A serine in a loop of this target, an endonuclease from Cohnella, offers its backbone for hydrogen bonding to the backbone of a 78-residue minibinder. The site also includes a patch of valines and leucines, several arginines, and a polar region of histidines and acidic residues. All structures and outcomes here are computed rather than measured, so every verdict on binding is a prediction.

Target sequence: MPEVKVMLYNMHHGVGSDGKPNLERIVDLVRETGADLIGFNEVDRFFSRRSGYADQFGWFCEQLQLQCAFGASITRKKGDVIREYGNALFSRFPILSHRNHGLRSRRLAVSEPRALLEAEIDLGNTGTAKIFLTHLSVVPLLRRIQSSLIAERLKRESGSVILMGDMNMTPGSGTWRGFSEILTDTVRAVRDTPLFTFPSIVPLTQKDYIFTSSSIRIENVAALSDYRYTSDHLPLLATLRL

Starting binder: GDDLYLEYDPDEFYDYDDEDTPAEAAEKMVKKFLEMVKKILKFGKKNPLITPKETLELLAGLLEDFVRKYRDMVNAYQ

This is the structural model for those sequences.
């Protein structure tokens, strides 16, 4: 079974501890780790001053030379300009299809613009896998709604699945338990203690997670503490056998 | 259900102008924050499906989002 390195990184629209957007150090990080599959949260496409109105997704597509997919959480039209913010997936493997799902409440009169990016990747002789990338609310009420919608979507899957994202939750929380009924938390599969990912300078909590279906063997998972200064989260890297 | 709606979008804090000084940007962000606090309090009082604890959760989350985004603004001017 071939080894696949999966990186999850809330990249904070390229802003690190120096207060300035810099995407080159994130490309360097991806290259140094040898990640095969990368999920970024907080990617800007012409979104605001915070990122200098850059098309970060387009730039990463050019620099990484990988298959890429974008899923907007927020789309705003300002005149003729479309400003977007969301999740981005990059893959050494062919992306056969991708779809972006809005995570809206049907029962409560509260709306927060969050999304679930879904992609199917071609692993060649080992078949295909479904990749789900999200960024959940810091608000427990909203996170429960969003995670419930994701769980409903996941229950329709029968093959190899990876779910990852900044889930803004703690290990053992209700949201964590809900996902753990369907998938395996890669960190809990290899160790008894959390991997703290936030804040990157002095990590105190785990907000970032990679979950896998039982068909996927988990060899290792690490929070990459050498990269404290490139975002306000640490990257999470899982080594998997697909 | 209840037809009253809350749009929870803390990215609205980034709606200051490129020409703003740091003080002007800060003032706009604080004003937007206070407006959203008032909206959440009204929403919690009017919506019977939202408990007082859940109203506090919304306010706590708004504060967390505000602090992170205020820090982004300060850093952008450096």
């Amino acid at each position: 079974m071939p080894e696949v390195k999966v990186m999850l990184y809330n990249m904070h629209h390229g802003v690190g501890s120096d207060g300035k957007p810099n995407l080159e150090r994130i490309v360097d990080l991806v290259r140094e780790t040898g990640a095969d599959l990368i999920g970024f949260n907080e990617v800007d496409r012409f979104f605001s001053r915070r990122s200098g109105y850059a098309d970060q997704f387009g730039w990463f597509c050019e620099q990484l030379q990988l298959q890429c997919a974008f899923g907007a959480s927020i789309t705003r039209k300002k005149g003729d300009v479309i400003r977007e913010y969301g999740n981005a997936l990059f893959s050494r493997f062919p992306i056969l299809s991708h779809r972006n799902h809005g995570l809206r409440s049907r029962r409560l009169a509260v709306s927060e613009p969050r999304a679930l990016l879904e992609a199917e990747i071609d692993l060649g002789n080992t078949g295909t896998a479904k990749i789900f990338l999200t960024h959940l609310s810091v608000v427990p009420l909203l996170r429960r709604i969003q995670s419930s919608l994701i769980a409903e979507r996941l229950k329709r899957e029968s093959g190899s699945v990876i779910l990852m994202g900044d889930m803004n939750m703690t290990p053992g929380s209700g949201t964590w338990r809900g996902f753990s009924e369907i998938l395996t938390d890669t960190v809990r599969a290899v160790r008894d203690t959390p991997l703290f990912t936030f804040p990157s300078i002095v990590p105190l909590t785990q907000k970032d997670y990679i979950f896998t279906s039982s068909s996927i063997r988990i060899e290792n998972v690490a929070a990459l503490s050498d990269y404290r200064y490139t975002s306000d989260h640490l990257p999470l890297l899982a080594t998997l056998r697909l | 259900g209840d037809d009253l709606y809350l749009e929870y979008d803390p990215d609205e804090f980034y709606d200051y102008d490129d020409e703003d000084t740091p003080a002007e940007a800060a003032e706009k962000m604080v004003k937007k924050f206070l407006e959203m606090v008032k909206k959440i309090l009204k929403f919690g009082k009017k919506n019977p499906l939202i408990t007082p604890k859940e109203t506090l959760e919304l306010l706590a989350g708004l504060l967390e989002d505000f602090v992170r985004k205020y820090r982004d603004m300060v850093n952008a001017y450096q």

Each variant is made from, and compared with, the best design so far, called the parent sequence. Edits always refer to the binder.

The L6A+D18N+E57D variant is one to drop, predicted to bind the target worse. Binder L6 packs against target V110 and pairs its backbone with target A109 and S111, whereas alanine only grazes A109. Binder N18 loses the aspartate's bonds to target R49 and Y53, while binder D57 still meets target P140. The binder shifts, and no single edit can be blamed.

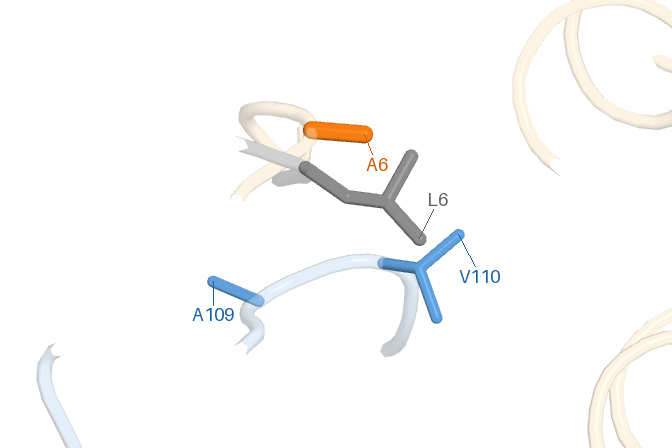
L6A is shown near target A109 and V110, with the old side chain gray, the new one orange and target residues blue. Throughout, dashed lines are the polar contacts of just the one model drawn; the text follows the consensus of the predictions, so the two can differ.

The Y5D+L49E+E54Q variant is predicted to bind far less strongly than the parent sequence. Binder Y5 and L49 rest on target A109 and L108, and the acids replacing them find no steady partner, plausibly because charge suits that nonpolar surface poorly. Neutral Q54 in the binder gives up a salt bridge to target R144 and packing against L141.

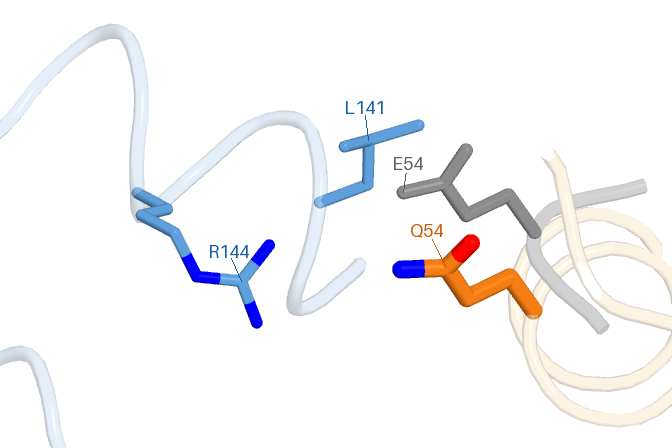
E54Q is shown with target L141 and R144.

With L4V+Y5W+R68F present, the binder's hold on the target is expected to stay about the same. Binder V4 remains marginal, while W5 extends its packing from target A109 to R106 and V110. Binder F68 trades the arginine's bonds to target H12, E42 and D232 for contact with F198. Gains and losses may cancel.

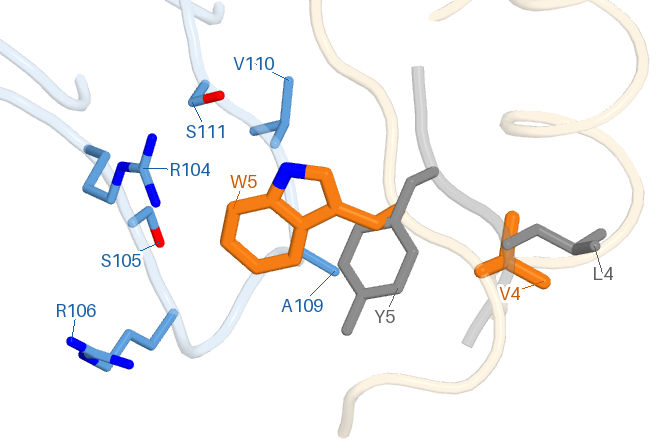
Y5W and L4V are shown near target R106, A109 and V110.

The Y8M+D18E+L49M variant is one to drop, with far worse predicted binding. Binder Y8 pairs its backbone with target S111 and lies against E112, V139 and L142. Methionine instead pairs with target A109 and touches V110, suggesting that the loop slips out of register. The other edits lose the salt bridge to target R49 and the packing against L108.

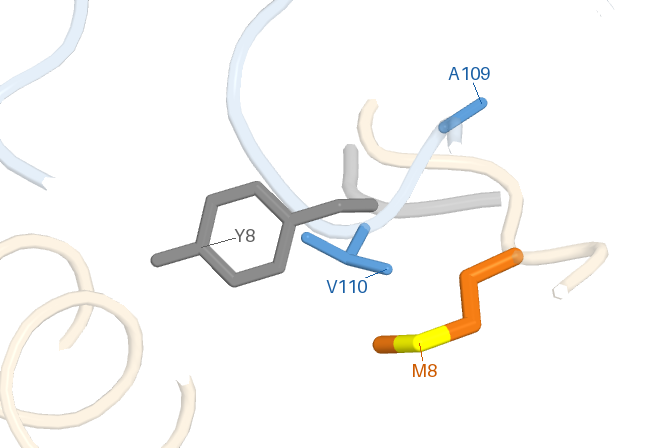
Y8M is shown with target A109 and V110, the old binder laid onto the new pose.

The E57R variant binds less strongly than the parent sequence in the prediction. Binder E57 rests against target P140, but arginine only brushes P140 and V139. Lost packing may be responsible, and a positive charge may also be unwelcome near target R144.

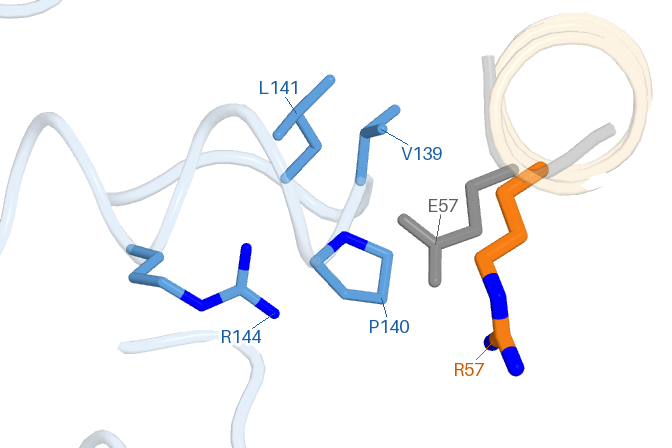
E57R is shown with target V139, P140, L141 and R144.

With Y8D+N47W+N75T present, the binder's hold is expected to loosen greatly. Binder D8 keeps none of the tyrosine's contacts and merely grazes target P113. Binder W47 finds no steady partner, and T75 nearly loses target G19. The binder shifts and its backbone pairing with target A109 and S111 disappears, possibly because the ring helps seat that loop.

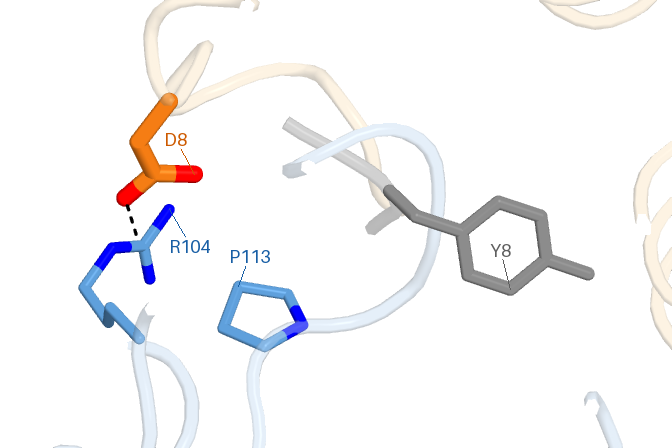
Y8D is shown with target R104 and P113, the old binder laid onto the new pose.

The L6Y+Y14E+I50V variant is a discard, predicted to bind far worse. Binder Y6 keeps the backbone bond to target S111 but loses A109 and V110, and binder V50 loses a faint contact with target L141. Binder E14 replaces the tyrosine's hydrogen bond to target R50 with a salt bridge and also bonds to S48, apparently without making up the deficit.

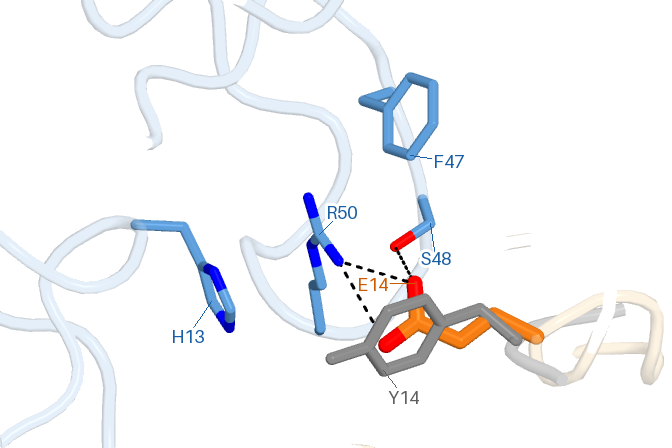
Y14E is shown with target H13, F47, S48 and R50.

The L6E variant is computed to bind far less strongly than the parent sequence. Glutamate only skims target L108 and A109, losing the leucine's packing against V110 and its backbone pairing. Binder Y8 also lets go of target S111. Together with the alanine and tyrosine variants, this lone edit suggests that a well-fitting aliphatic side chain holds the backbone where it can pair.

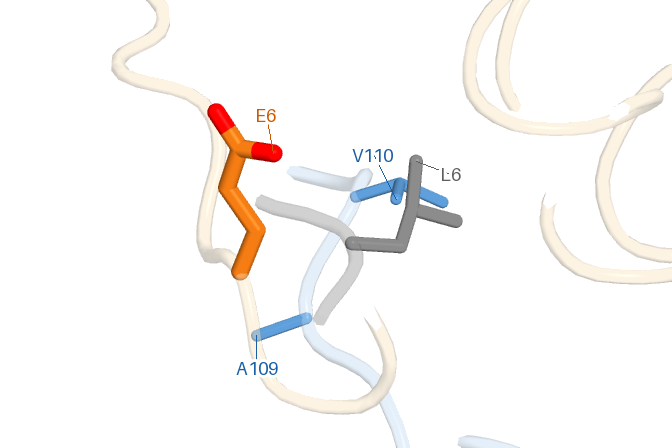
L6E is shown with target A109 and V110.

With R68K present, the predicted hold stays about the same. Lysine keeps the salt bridge to target E42 but gives up the arginine's contacts with H12 and D232. Since phenylalanine here also appears in a variant with little net change, the arginine's polar network seems dispensable.

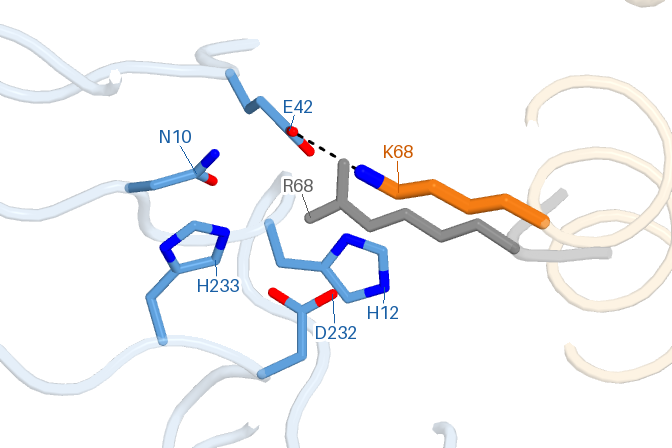
R68K is shown with target H12, E42 and D232.

The E7D variant is a keeper, predicted to bind the target better. Binder E7 hardly reaches target S111, whereas aspartate forms a salt bridge with target R104. The charge is unchanged, so the shorter side chain probably places it better. E7D joins the parent sequence.

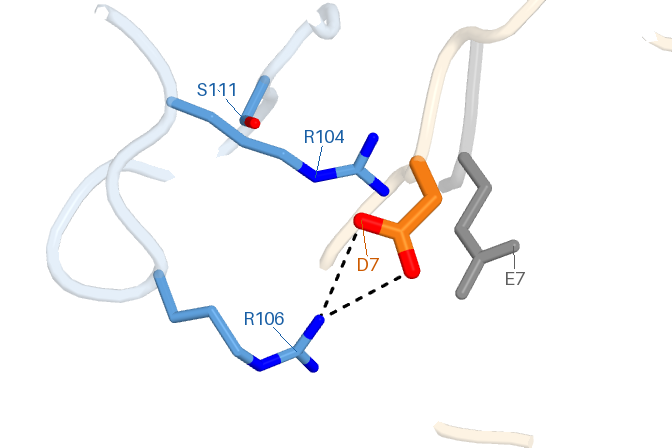
E7D is shown with target R104, R106 and S111.

The L58F variant is predicted to bind more strongly than the parent sequence. In the binder's third helix, L58 sits against target V139 and L142, and phenylalanine keeps those while reaching V110. The larger ring likely fills the space between the target's hydrophobic patch and its pairing loop. Binder N47 and L49 also gain contact with target L108, and L58F is carried forward.

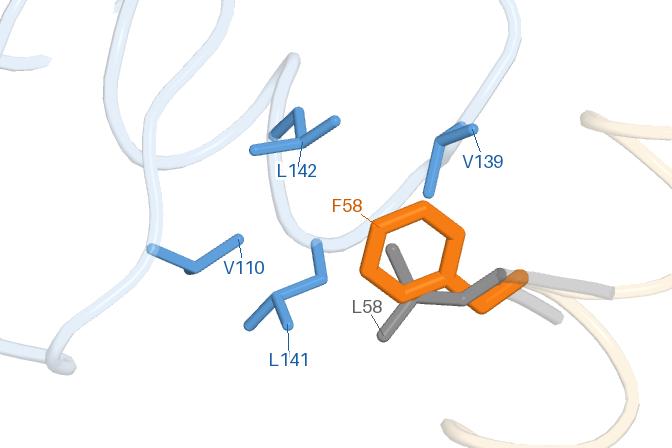
L58F is shown with target V110, V139, L141 and L142.

With A23E present, the binder's hold is expected to remain much as it is. Neither alanine nor glutamate at this position in the binder's second helix makes steady contact with the target, which fits the outcome. The edit is not retained.

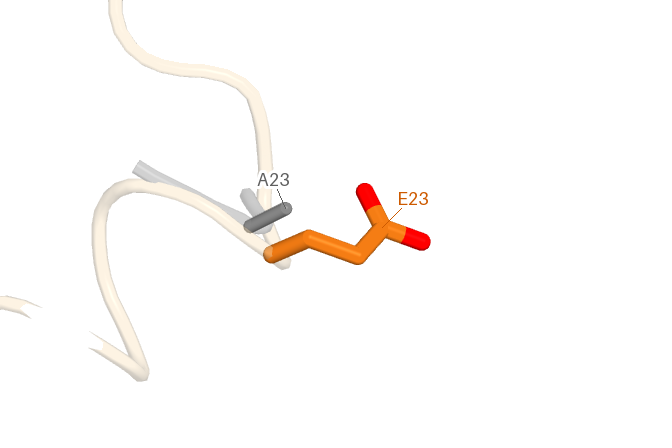
A23E is shown with no target residue close enough to draw.

The F58S variant is one to drop, with far worse modelled binding. Serine touches target L141 and hydrogen-bonds to its backbone, but abandons the ring's contacts with V110, V139 and L142. The order here, phenylalanine over leucine and far over serine, suggests that nonpolar bulk is worth more than a new hydrogen bond.

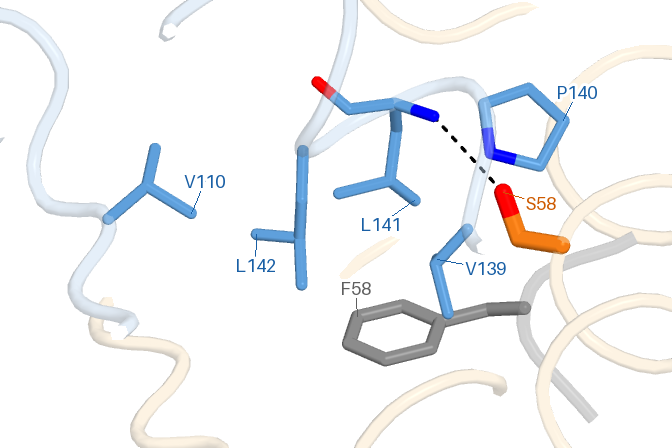
F58S is shown with target V110, V139, L141 and L142.

The Y8Q variant is predicted to bind far less strongly than the parent sequence. Glutamine loses the tyrosine's backbone bond to target S111 and its packing against E112 and L142. The binder shifts, and its Y5 and L6 lose contacts too. This single edit supports the idea that the ring anchors the surrounding loop.

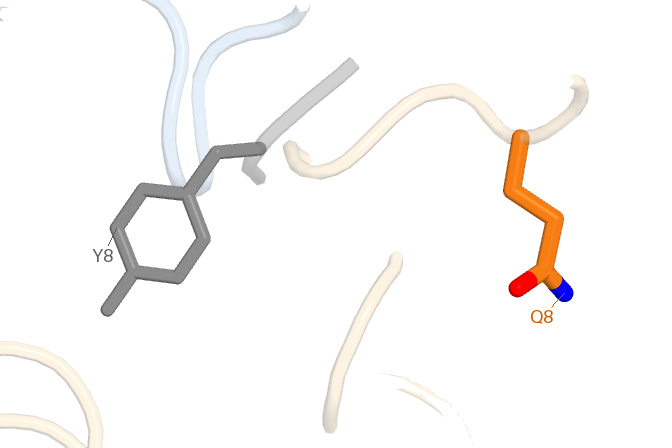
Y8Q is shown with the old binder laid onto the new pose and no target residue close enough to draw.

With D11T+I50V+E64F present, the binder's hold is expected to tighten. In the binder's first helix, T11 gives up a salt bridge to target R50, keeps F47, and adds packing against Y85 and a hydrogen bond to R76. In its third helix, F64 exchanges a salt bridge to target K207 for contact with F198 while staying on V138. Binder V50 draws back from target L141. Packing against aromatic residues may outweigh the lost charge pairs, though no edit can be credited alone. All three enter the parent sequence.

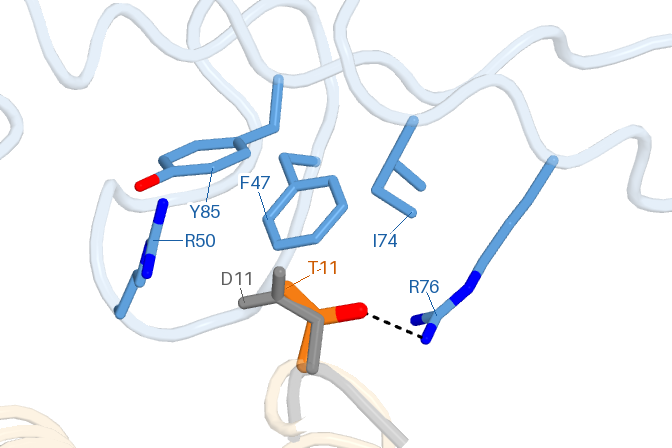
D11T is shown with target F47, R50, R76 and Y85.

The P10V+E57Q+D72R variant is a discard, predicted to bind far worse. Binder V10 loses the proline's contact with target E112, while binder Q57 still rests on target P140. Binder R72 keeps a hydrogen bond to target H13, loses H12, and brings a positive charge close to R50. Repulsion, the loss of proline's rigidity and a broken salt bridge from binder D7 to target R104 could each contribute.

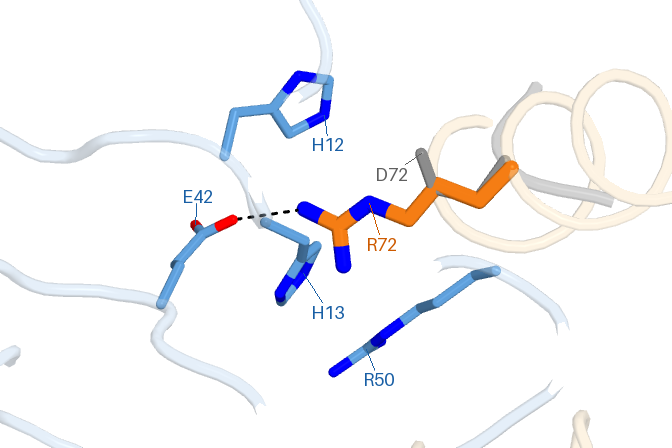
D72R is shown with target H12, H13, E42 and R50.

The L4Y variant is computed to bind about as strongly as the parent sequence. Leucine and tyrosine alike only graze target A109, so this position appears to lie at the interface's edge. The edit is not retained.

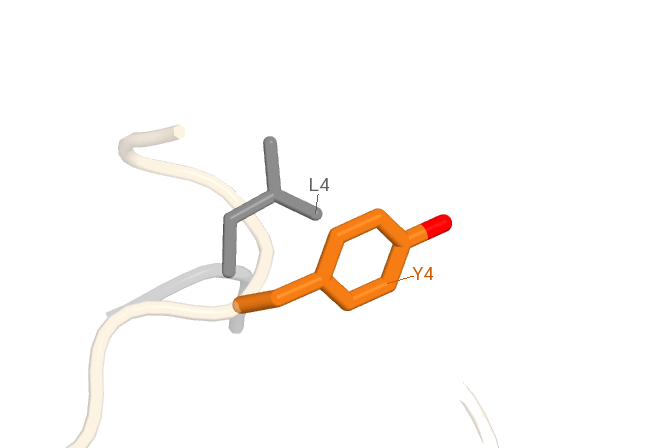
L4Y is shown with no target residue close enough to draw.

The best design overall carries E7D+D11T+I50V+L58F+E64F. It is predicted to bind far better than the starting binder, with a confidently modelled interface.

Final binder: GDDLYLDYDPTEFYDYDDEDTPAEAAEKMVKKFLEMVKKILKFGKKNPLVTPKETLEFLAGLLFDFVRKYRDMVNAYQ

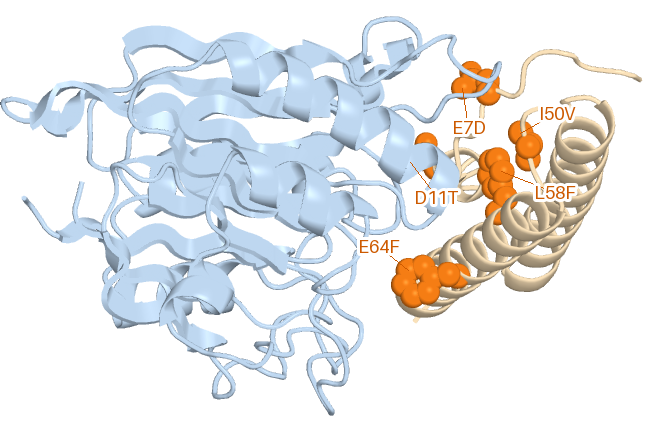
The final complex is shown with the target pale blue, the binder pale orange and side chains that differ from the start as orange spheres.

The predictions favor a binder loop that pairs its backbone with target A109 and S111, supported by leucine at binder position 6 and tyrosine at 8, with a short acid at 7 facing target R104. They also favor a large hydrophobic side chain at binder position 58, spanning target V110, V139 and L142, and glutamate over arginine at binder position 57. Binder T11 and F64, each against target aromatic residues, are favored as part of a group, while binder positions 4, 23 and 68 tolerate the changes tried.

The predictions argue most clearly against an acid at binder position 6, losing the ring at 8, and a small polar residue at 58. With less certainty, because those edits come in combinations, they also discourage acids facing target L108 and A109, removing the acid that meets target R144, and placing a positive charge beside target R50.